Engineer: How does an antibody grip a site where hydrophobic side chains lie among lysines and acidic residues, spread over helices and loops? The target is a DUF4325 domain-containing protein from Fusobacterium.

Target sequence: MKIKVFEIIGGQFAVSAEKGKTLYDSIVKNISLGEIPIILDFEGIEMTISTFFNLAYGELFKDYTEEEVEKLVKFENAKEISLSQIKQVKINALKLYRRGVD

Starting antibody Fv: VH: QVQLQHSGGGLEQPGGSLRISCAASGFTGPFPISSWVRQAPGKGLQWVSTIIDDDDSPHYADSVRGRFTVSRDTSKNMVYLQMNSLRVEDTALYYCVKTYGLRQFWGQGTLVTVSS VL: DIQMTQSPATLSVSPGETVTLSCRASQSNTYSVAWYRHKAGQAPMILVSGIFPRSSGAPARFSGSGYGTEFTLTITSLQSEDFAVYYCLQHSNGLYTFGQGTKVEVK

The predicted pose of the binder on its target:
């Protein structure tokens, strides 16, 4: 299932927790429908911040292991700075939610 | 602990109507997906309908389309199945199923019997 | 619509055996096949959910596999609670199709 992030958050700026929550809810909905893996397409997104990814992506590690999240969610057309933010958000989320045991 | 409680059900005549419902407790978020699955005596599981949180067009199995209507009340964490123009073949144990991500929660079911 | 065909219809086996149940989809489906165990008098239990070989909380003896139109559930070292009916499920775009079930019974 390909999700156009631009359409889900309604614009080019992924710069708030609220927009992150909106994308998170869309991801969980598609997992619930069995429309997996989910491909997040960042075409048209001009700016992202770590707060956005903490909600959109980092929260998944609360319910799913690292291996599960890596199979459920894929990224396309993300800028290098966004990929760096995603990587750091994952590291922090694993420490917060998956410490010790998966 | 998530629990799904059924209500409604019982005996009805062919051509009659029943409404069954399902309430969730022990879960604070909305469920994106709620479904009805039934099992007729001596038969396997059969999907009946699905309602999606933000979809105006619920989904129905061909055998019930036009006769059954699925709906929800998010404020009461309830899902409903309005069953009209009942037929004998609608006799079954009806399960409520709620899905959140990879997790599914099943109720114990409510029996609907349609006979003359 | 997609049809799901399970085989065998009935399987007679002894406790401790390893069994493999089969499910064939009428159309290709890589990611949307789930497996359920249904014991009489209880709600069905999900064992496998889509792309994962086993659902979280399911016993380790259950493993799902498959690609395209062919899907399997393997049960290693059958326990007493595993004598039940098993269903595969496919879904796409909010439409769901169960297989007709495989009954696993004690020999």
């Amino acid at each position: 299932m390909k999700i156009k992030v631009f359409e889900i958050i309604g614009g080019q700026f992924a710069v708030s927790a609220e927009k992150g929550k909106t994308l998170y809810d869309s991801i969980v909905k598609n997992i619930s429908l069995g429309e997996i893996p989910i491909i997040l397409d960042f075409e048209g997104i001009e700016m992202t911040i770590s707060t956005f990814f903490n909600l959109a992506y980092g929260e998944l590690f609360k319910d799913y292991t690292e291996e599960e999240v890596e199979k459920l969610v894929k990224f396309e057309n993300a800028k290098e700075i966004s990929l760096s933010q995603i990587k750091q958000v994952k590291i922090n989320a694993l420490k917060l939610y998956r410490r010790g045991v998966d | 602990q998530v629990q799904l409680q059924h209500s409604g059900g019982g005996l009805e005549q062919p051509g009659g109507s029943l409404r069954i419902s399902c309430a969730a407790s022990g879960f604070t978020g909305p469920f994106p997906i709620s479904s009805w699955v039934r099992q007729a005596p001596g038969k396997g599981l059969q999907w009946v309908s699905t309602i999606i949180d933000d979809d105006d067009s619920p989904h129905y199995a061909d055998s019930v389309r036009g006769r059954f209507t699925v709906s929800r009340d998010t404020s009461k964490n309830m899902v409903y199945l309005q069953m009209n123009s009942l037929r004998v073949e609608d006799t079954a144990l009806y399960y409520c199923v709620k899905t959140y991500g990879l997790r599914q929660f099943w109720g114990q079911g409510t029996l609907v019997t349609v006979s003359s | 619509d997609i049809q799901m065909t399970q085989s065998p219809a009935t399987l007679s086996v002894s406790p401790g055996e390893t069994v493999t149940l089969s499910c064939r989809a009428s159309q290709s489906n890589t990611y949307s096949v789930a497996w359920y165990r249904h014991k009489a008098g209880q709600a069905p239990m999900i064992l496998v959910s889509g792309i994962f070989p086993r659902s979280s909380g399911a016993p380790a003896r259950f493993s799902g596999s498959g690609y395209g139109t062919e899907f399997t559930l393997t049960i290693t070292s059958l326990q007493s609670e595993d004598f039940a009916v098993y269903y595969c499920l496919q879904h796409s775009n909010g439409l769901y199709t169960f297989g007709q079930g495989t009954k696993v019974e004690v020999k």

Analyst: It has to cover nonpolar surface while leaving polar groups either a partner or access to water. All structures and binding effects here are computational predictions, not measurements. Numbering is sequential along each chain, and antibody residues are marked heavy or light.

Engineer: Is heavy T99V/G101V, in CDR-H3, worth making?

Analyst: Probably not; predicted binding falls sharply. In the starting design, heavy Thr99 rests against target Ser32, and the heavy Gly101 backbone hydrogen-bonds to that serine. The variant cannot be placed reliably. Valine may crowd the glycine's close approach, but the swaps aren't separated.

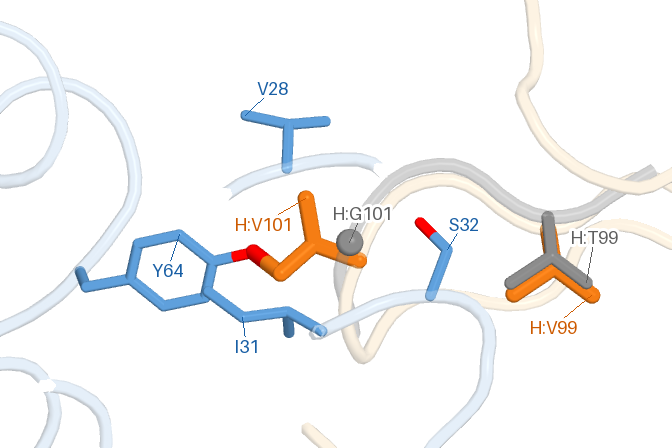
Heavy T99V/G101V near target Val28, Ile31, Ser32 and Tyr64, with old side chains gray, new ones orange and target residues blue. Each close-up shows one of several predicted models, with close polar atoms joined by dashes; the text counts only contacts that most of the models share.

Engineer: How does heavy I33L/R103L with light V33L affect affinity?

Analyst: Predicted affinity drops steeply. Beforehand, heavy Ile33 contacts target Ser32 and Leu33, heavy Arg103 grazes target Asp63, and light Val33 has no stable contact. No trustworthy binding geometry emerges afterward, so the contacts can't show which leucine is responsible.

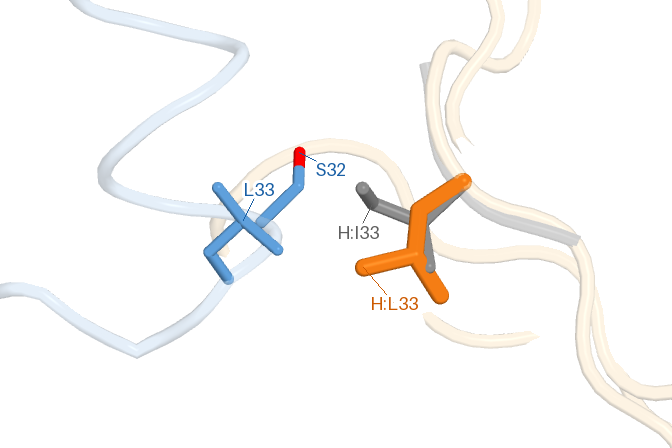
Heavy I33L overlaid on the earlier pose, beside target Ser32 and Leu33.

Engineer: True or false: heavy T99S with light S32K binds about as well as the start.

Analyst: True, as modelled. The smaller heavy Ser99 loosens its contact with target Ser32, and heavy Tyr100 loses its hydrogen bond to target Tyr24. Meanwhile, light Lys32 lies against target Gly34, which serine only brushes. These changes may cancel. The start remains the current lead.

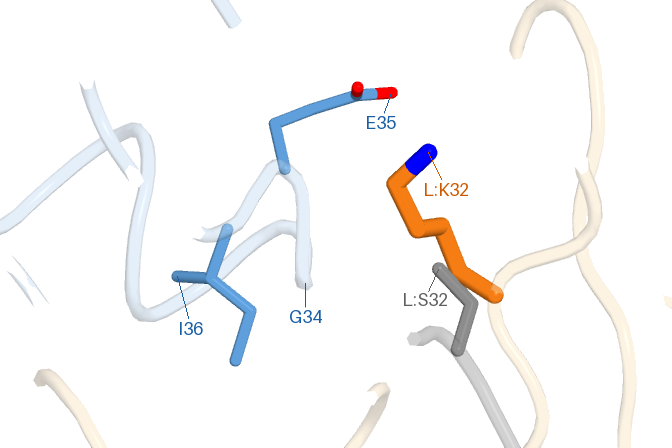
Light S32K beside target Gly34, Glu35 and Ile36.

Engineer: Would heavy T99V/Y100F pay off?

Analyst: Probably not; binding is predicted to fall. Heavy Val99 keeps the contact with target Ser32, and heavy Phe100 keeps the one with target Val28. Without its hydroxyl, though, the ring cannot hydrogen-bond to target Tyr24. That is a plausible cost, although the valine may contribute.

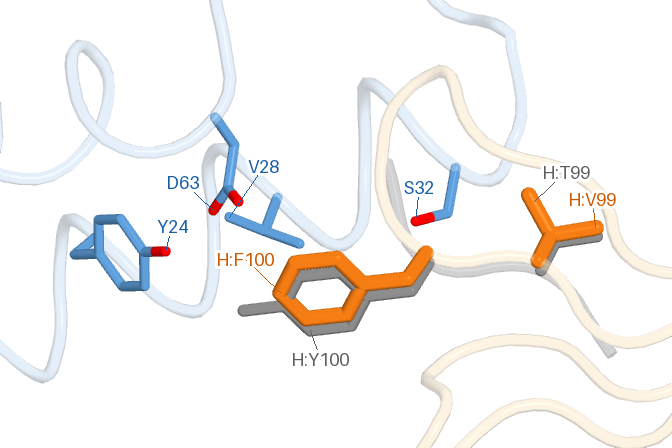
Heavy T99V/Y100F with target Tyr24, Val28, Ser32 and Asp63.

Engineer: Evaluate light H91N/S92K, in CDR-L3.

Analyst: Computed affinity increases, making this the current lead. Light His91 hydrogen-bonds to the backbone of target Leu33, whereas asparagine bonds to that of target Ser32. Light Lys92 skims target Leu33, where serine makes no lasting contact. Light Asn93 also gains a backbone-to-backbone bond with target Leu33, and light Ile51 meets target Leu72. Together, the swaps seem to seat the light chain better.

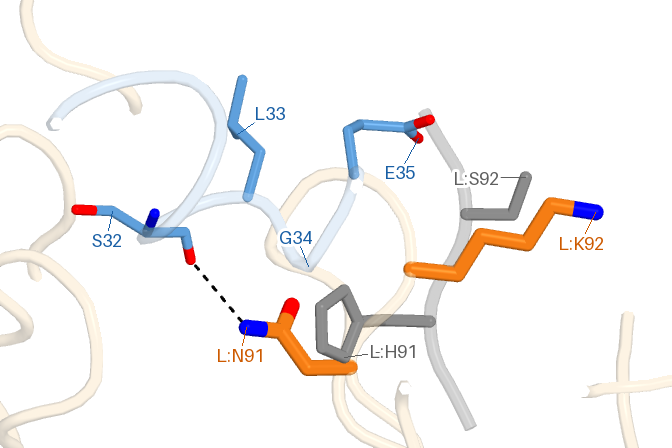
Light H91N/S92K alongside target Ser32, Leu33, Gly34 and Glu35.

Engineer: Heavy I52W and the current lead bind about equally. True?

Analyst: False; the variant is predicted to bind worse. Heavy Ile52, in CDR-H2, packs against target Leu33, while tryptophan hardly touches it. The broad, rigid ring probably fits this leucine less well than a compact aliphatic group does.

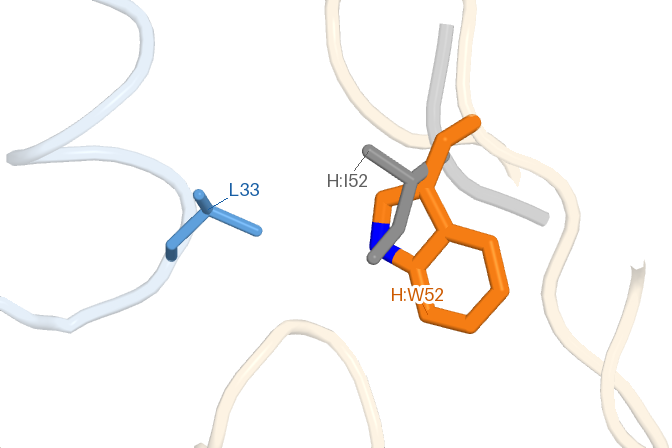
Heavy I52W next to target Leu33.

Engineer: What about heavy T99V with light S32G/P53H? Worth it?

Analyst: Probably, yes. A gain is predicted, and all three swaps enter the current lead. Light Pro53 only grazes target Lys71, but histidine lies against target Tyr64 and Glu68, hydrogen-bonding to the glutamate. Light Gly32 turns a faint touch on target Gly34 into a bond between backbones, perhaps because glycine allows a closer approach.

Nearby, light Thr30 pairs its backbone with target Ile36, and light Tyr31 covers target Gly34 and Glu35, though light Ile51 leaves target Leu72. Heavy Val99 contacts target Ser32 as threonine does. No single swap can take the credit.

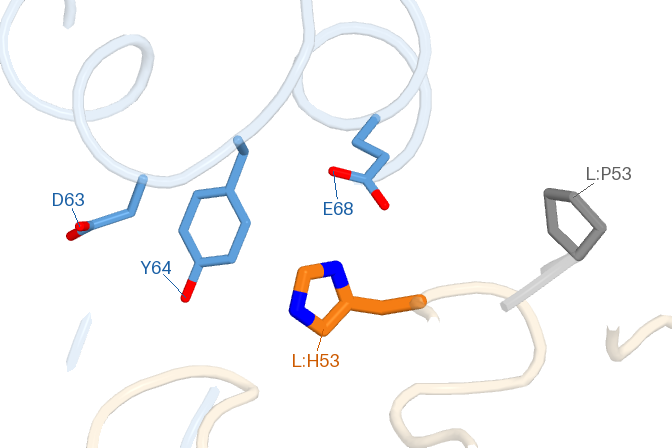
Light P53H near target Asp63, Tyr64 and Glu68, with the old binder overlaid on the new pose.

Engineer: What does heavy L102V do to affinity?

Analyst: It greatly lowers predicted affinity. Heavy Leu102 reaches from CDR-H3 into a hydrophobic patch formed by target Ile31, Tyr64 and Leu72. Valine keeps the packing and backbone hydrogen bond with the tyrosine but misses the other two, probably because it is too short. Light Tyr31 shifts onto target Ile36 and Leu72, while other light-chain contacts disappear.

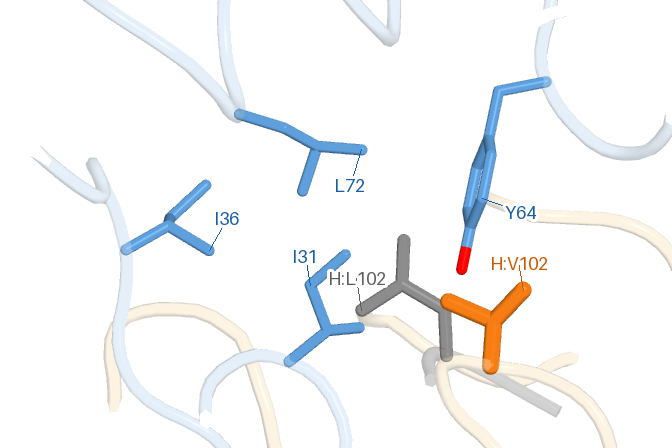
Heavy L102V among target Ile31, Ile36, Tyr64 and Leu72.

Engineer: True or false: heavy P32T with light N93F leaves binding about level.

Analyst: False; modelled binding is much weaker. Heavy Thr32 keeps proline's contacts with target Lys29 and Ser32 and adds a hydrogen bond to the serine. Light Phe93 keeps the backbone bond to target Leu33 and adds contact with target Glu35. These contacts don't explain the loss. Giving up proline's rigidity is one possibility.

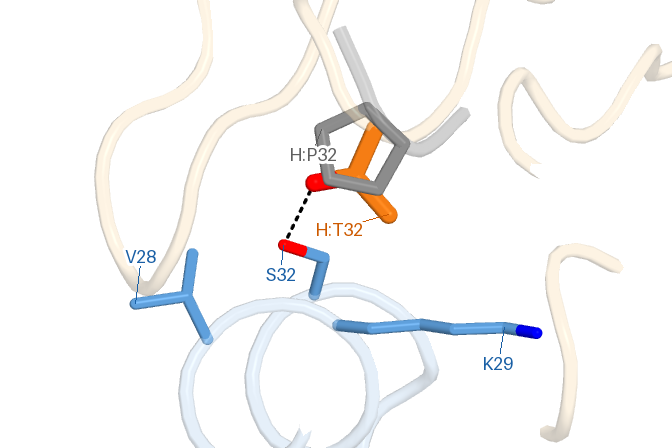
Heavy P32T beside target Val28, Lys29 and Ser32.

Engineer: Is heavy D54S/Y100D with light N91S worthwhile?

Analyst: Probably not; expected binding falls a long way, and the antibody sits differently. Heavy Asp54's salt bridge to target Lys29 goes, as do heavy Tyr100's packing against target Val28 and light Asn91's hold on target Ser32 and Gly34. Heavy Ser54 and Asp100 merely brush target Phe13 and Met47, respectively, and light Ser91 has no steady partner. Removing several supports together may undo the original arrangement.

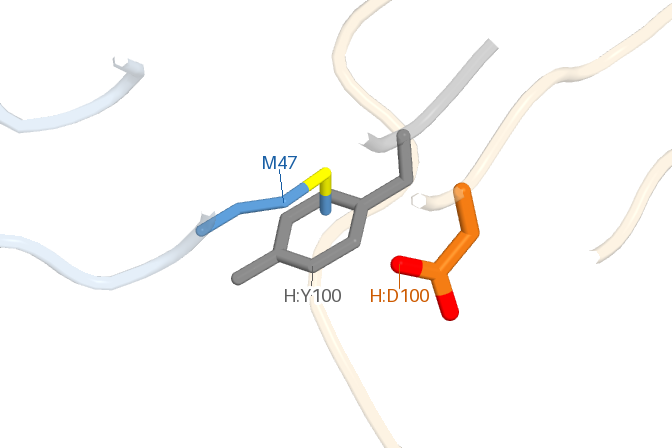
Heavy Y100D and target Met47, with the old binder overlaid on the new pose.

Engineer: Assess light F52I/N93F.

Analyst: Predicted affinity decreases sharply. Light Phe52, in CDR-L2, spans target Glu68, Lys71 and Leu72; isoleucine reaches only the lysine. Light Phe93 again keeps its backbone bond and meets target Glu35, while light Thr30 loses its bond to target Ile36. Reduced coverage could matter, but light N93F appears in both this and an earlier steep loss, so it is also suspect.

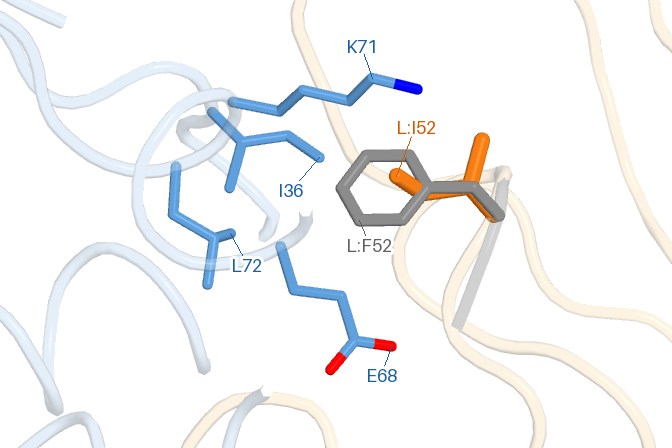
Light F52I with target Ile36, Glu68, Lys71 and Leu72.

Engineer: Heavy G101I with light F52D/N93A roughly matches the current lead. True or false?

Analyst: False; it is predicted to bind far worse. The swaps affect heavy Gly101's close approach to target Ser32, light Phe52's aromatic packing, and light Asn93 beside target Leu33. No dependable pose results, so the cause is uncertain. Still, both variants with a branched residue at heavy 101 behave this way, suggesting little room there.

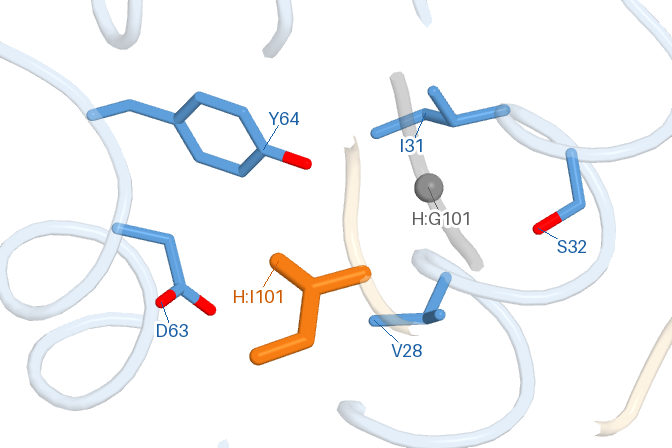
Heavy G101I overlaid on the earlier pose, near target Val28, Ile31, Ser32, Asp63 and Tyr64.

Engineer: Is light T30S, in CDR-L1, worth it?

Analyst: Not for binding; essentially no change is expected. Either residue bonds to target Ile36 backbone to backbone, which presumably makes threonine's methyl group dispensable. The current lead keeps threonine.

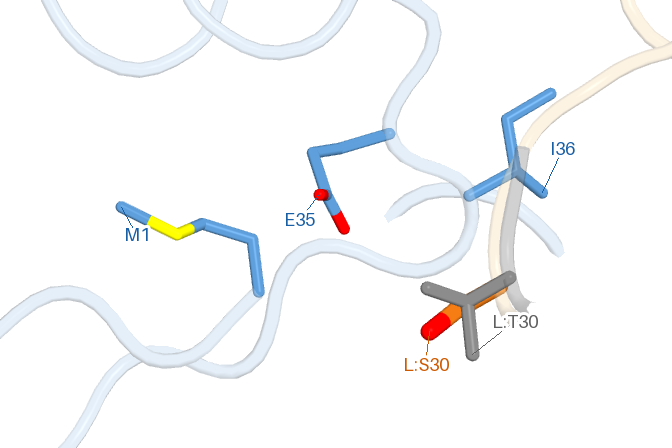
Light T30S near target Met1, Glu35 and Ile36.

Engineer: How does affinity respond to light F52H?

Analyst: Computed affinity decreases. Histidine holds none of phenylalanine's contacts with target Glu68, Lys71 and Leu72. Light Thr30 also loses its bond to target Ile36, and light Tyr31 and Asn91 stop packing against target Gly34. The larger, less polar phenyl ring probably suits the leucine and the hydrocarbon stems of its charged neighbors better.

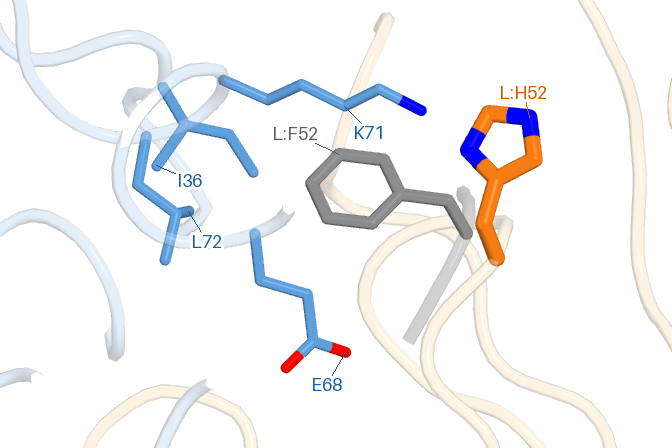
Light F52H with target Ile36, Glu68, Lys71 and Leu72.

Engineer: Suppose I claim heavy R103K with light Y31F/N91F makes little difference.

Analyst: False; predicted binding is weaker. Heavy Lys103 forms a salt bridge with target Asp63, which arginine only skims. However, light Phe31 keeps its packing without tyrosine's hydrogen bond to target Glu35. Light Phe91 rests on target Leu33, giving up asparagine's bond to target Ser32 and contact with target Gly34. The backbone bonds from light Thr30 and Asn93 vanish too, and light Phe52 leaves target Leu72. These losses apparently outweigh the new charge pair.

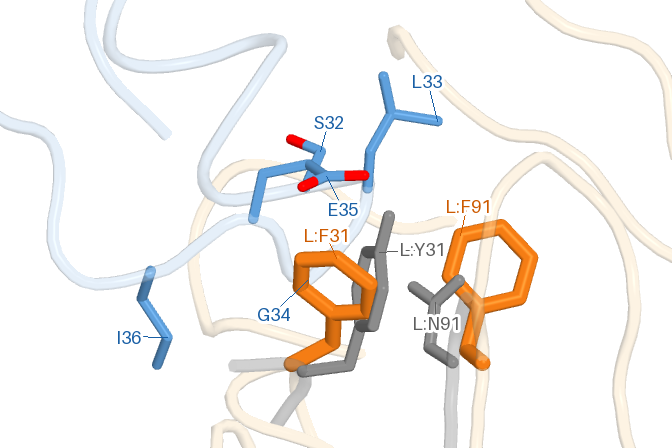
Light Y31F/N91F along target Ser32 through Ile36.

Engineer: Would heavy G29R, in CDR-H1, be worth making?

Analyst: Probably, yes. Binding is predicted to improve, and this becomes the current lead. Glycine has no stable target contact, whereas arginine lies against target Tyr24 and hydrogen-bonds to it. Its length and polar tip plausibly extend the interface.

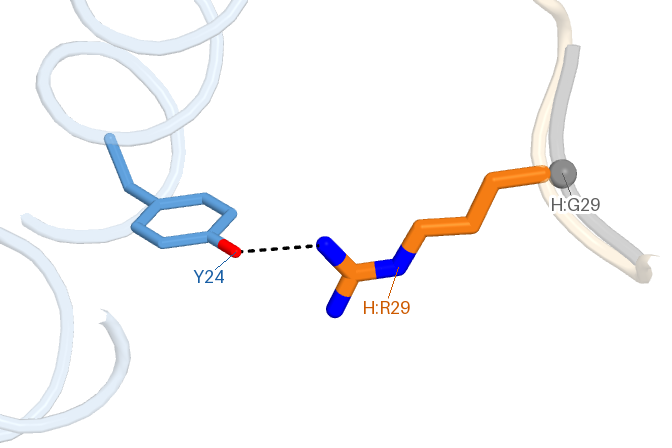
Heavy G29R beside target Tyr24.

Engineer: Evaluate light G50A/G94Q.

Analyst: Modelled affinity decreases. Light position 50 grazes target Ile36 either way, and light Gln94 loses glycine's faint touch on target Leu33. Elsewhere, light Tyr31 gains contact with target Ile36 and light Asn91 bonds to the target Leu33 backbone, but heavy Asp54's salt bridge and light Thr30's backbone bond break. Replacing the glycines may shift how the antibody sits.

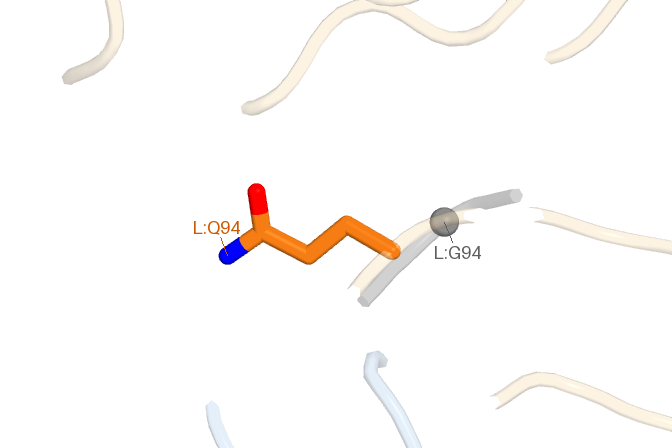
Light G94Q, with the old binder overlaid on the new pose and no target residue close enough to draw.

Engineer: True or false: heavy I33L/P58T binds about as well as the current lead.

Analyst: False; it is predicted to bind better, and both swaps are kept. Heavy Leu33 retains isoleucine's contact with target Leu33 but drops target Ser32. Heavy position 58, in CDR-H2, makes no steady contact before or after, so the contacts leave the gain unexplained. Heavy I33L also appears in an earlier steep loss, a warning against judging one swap by its group's result.

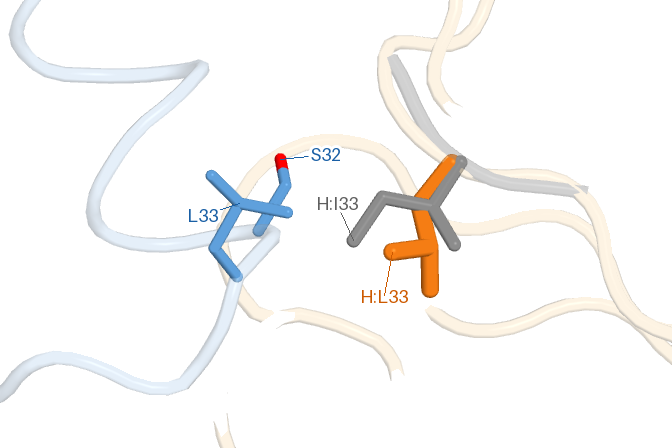
Heavy I33L beside target Ser32 and Leu33.

Engineer: Which design comes out best overall?

Analyst: That one, with far better predicted binding than the start. It carries heavy G29R/I33L/P58T/T99V and light S32G/P53H/H91N/S92K.

Final sequence: VH: QVQLQHSGGGLEQPGGSLRISCAASGFTRPFPLSSWVRQAPGKGLQWVSTIIDDDDSTHYADSVRGRFTVSRDTSKNMVYLQMNSLRVEDTALYYCVKVYGLRQFWGQGTLVTVSS VL: DIQMTQSPATLSVSPGETVTLSCRASQSNTYGVAWYRHKAGQAPMILVSGIFHRSSGAPARFSGSGYGTEFTLTITSLQSEDFAVYYCLQNKNGLYTFGQGTKVEVK

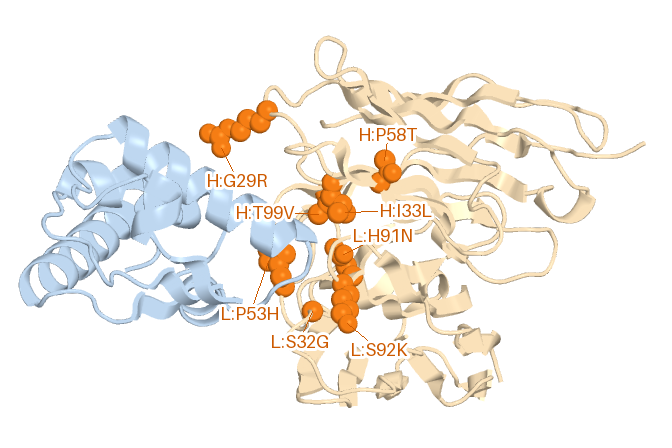
The final complex, with the target pale blue, the binder pale orange and side chains that differ from the start as orange spheres.

Engineer: So what does this target want from a binder?

Analyst: The predictions favor closely fitted hydrophobic side chains. Single swaps support heavy Leu102 against target Ile31, Tyr64 and Leu72, heavy Ile52 against target Leu33, and light Phe52 across target Glu68, Lys71 and Leu72. They also support heavy Arg29, although in the final model it lacks its target Tyr24 contact and lies near the like charge of target Lys21.

Grouped swaps suggest following the target backbone from Ser32 to Ile36 with hydrogen bonds, through light Asn91 and the backbones of light Thr30, Gly32 and Asn93. They also favor partners for the target's charges: heavy Asp54 for Lys29, light Tyr31 for Glu35 and light His53 for Glu68. With similar caution, they favor keeping heavy Pro32, Tyr100 and Gly101.

The predictions argue against shortening heavy 102, a bulky ring at heavy 52 or a polar residue at light 52. Less directly, they discourage branching at heavy 101 and phenylalanine at light 91 or 93, where added packing comes with weaker predicted binding.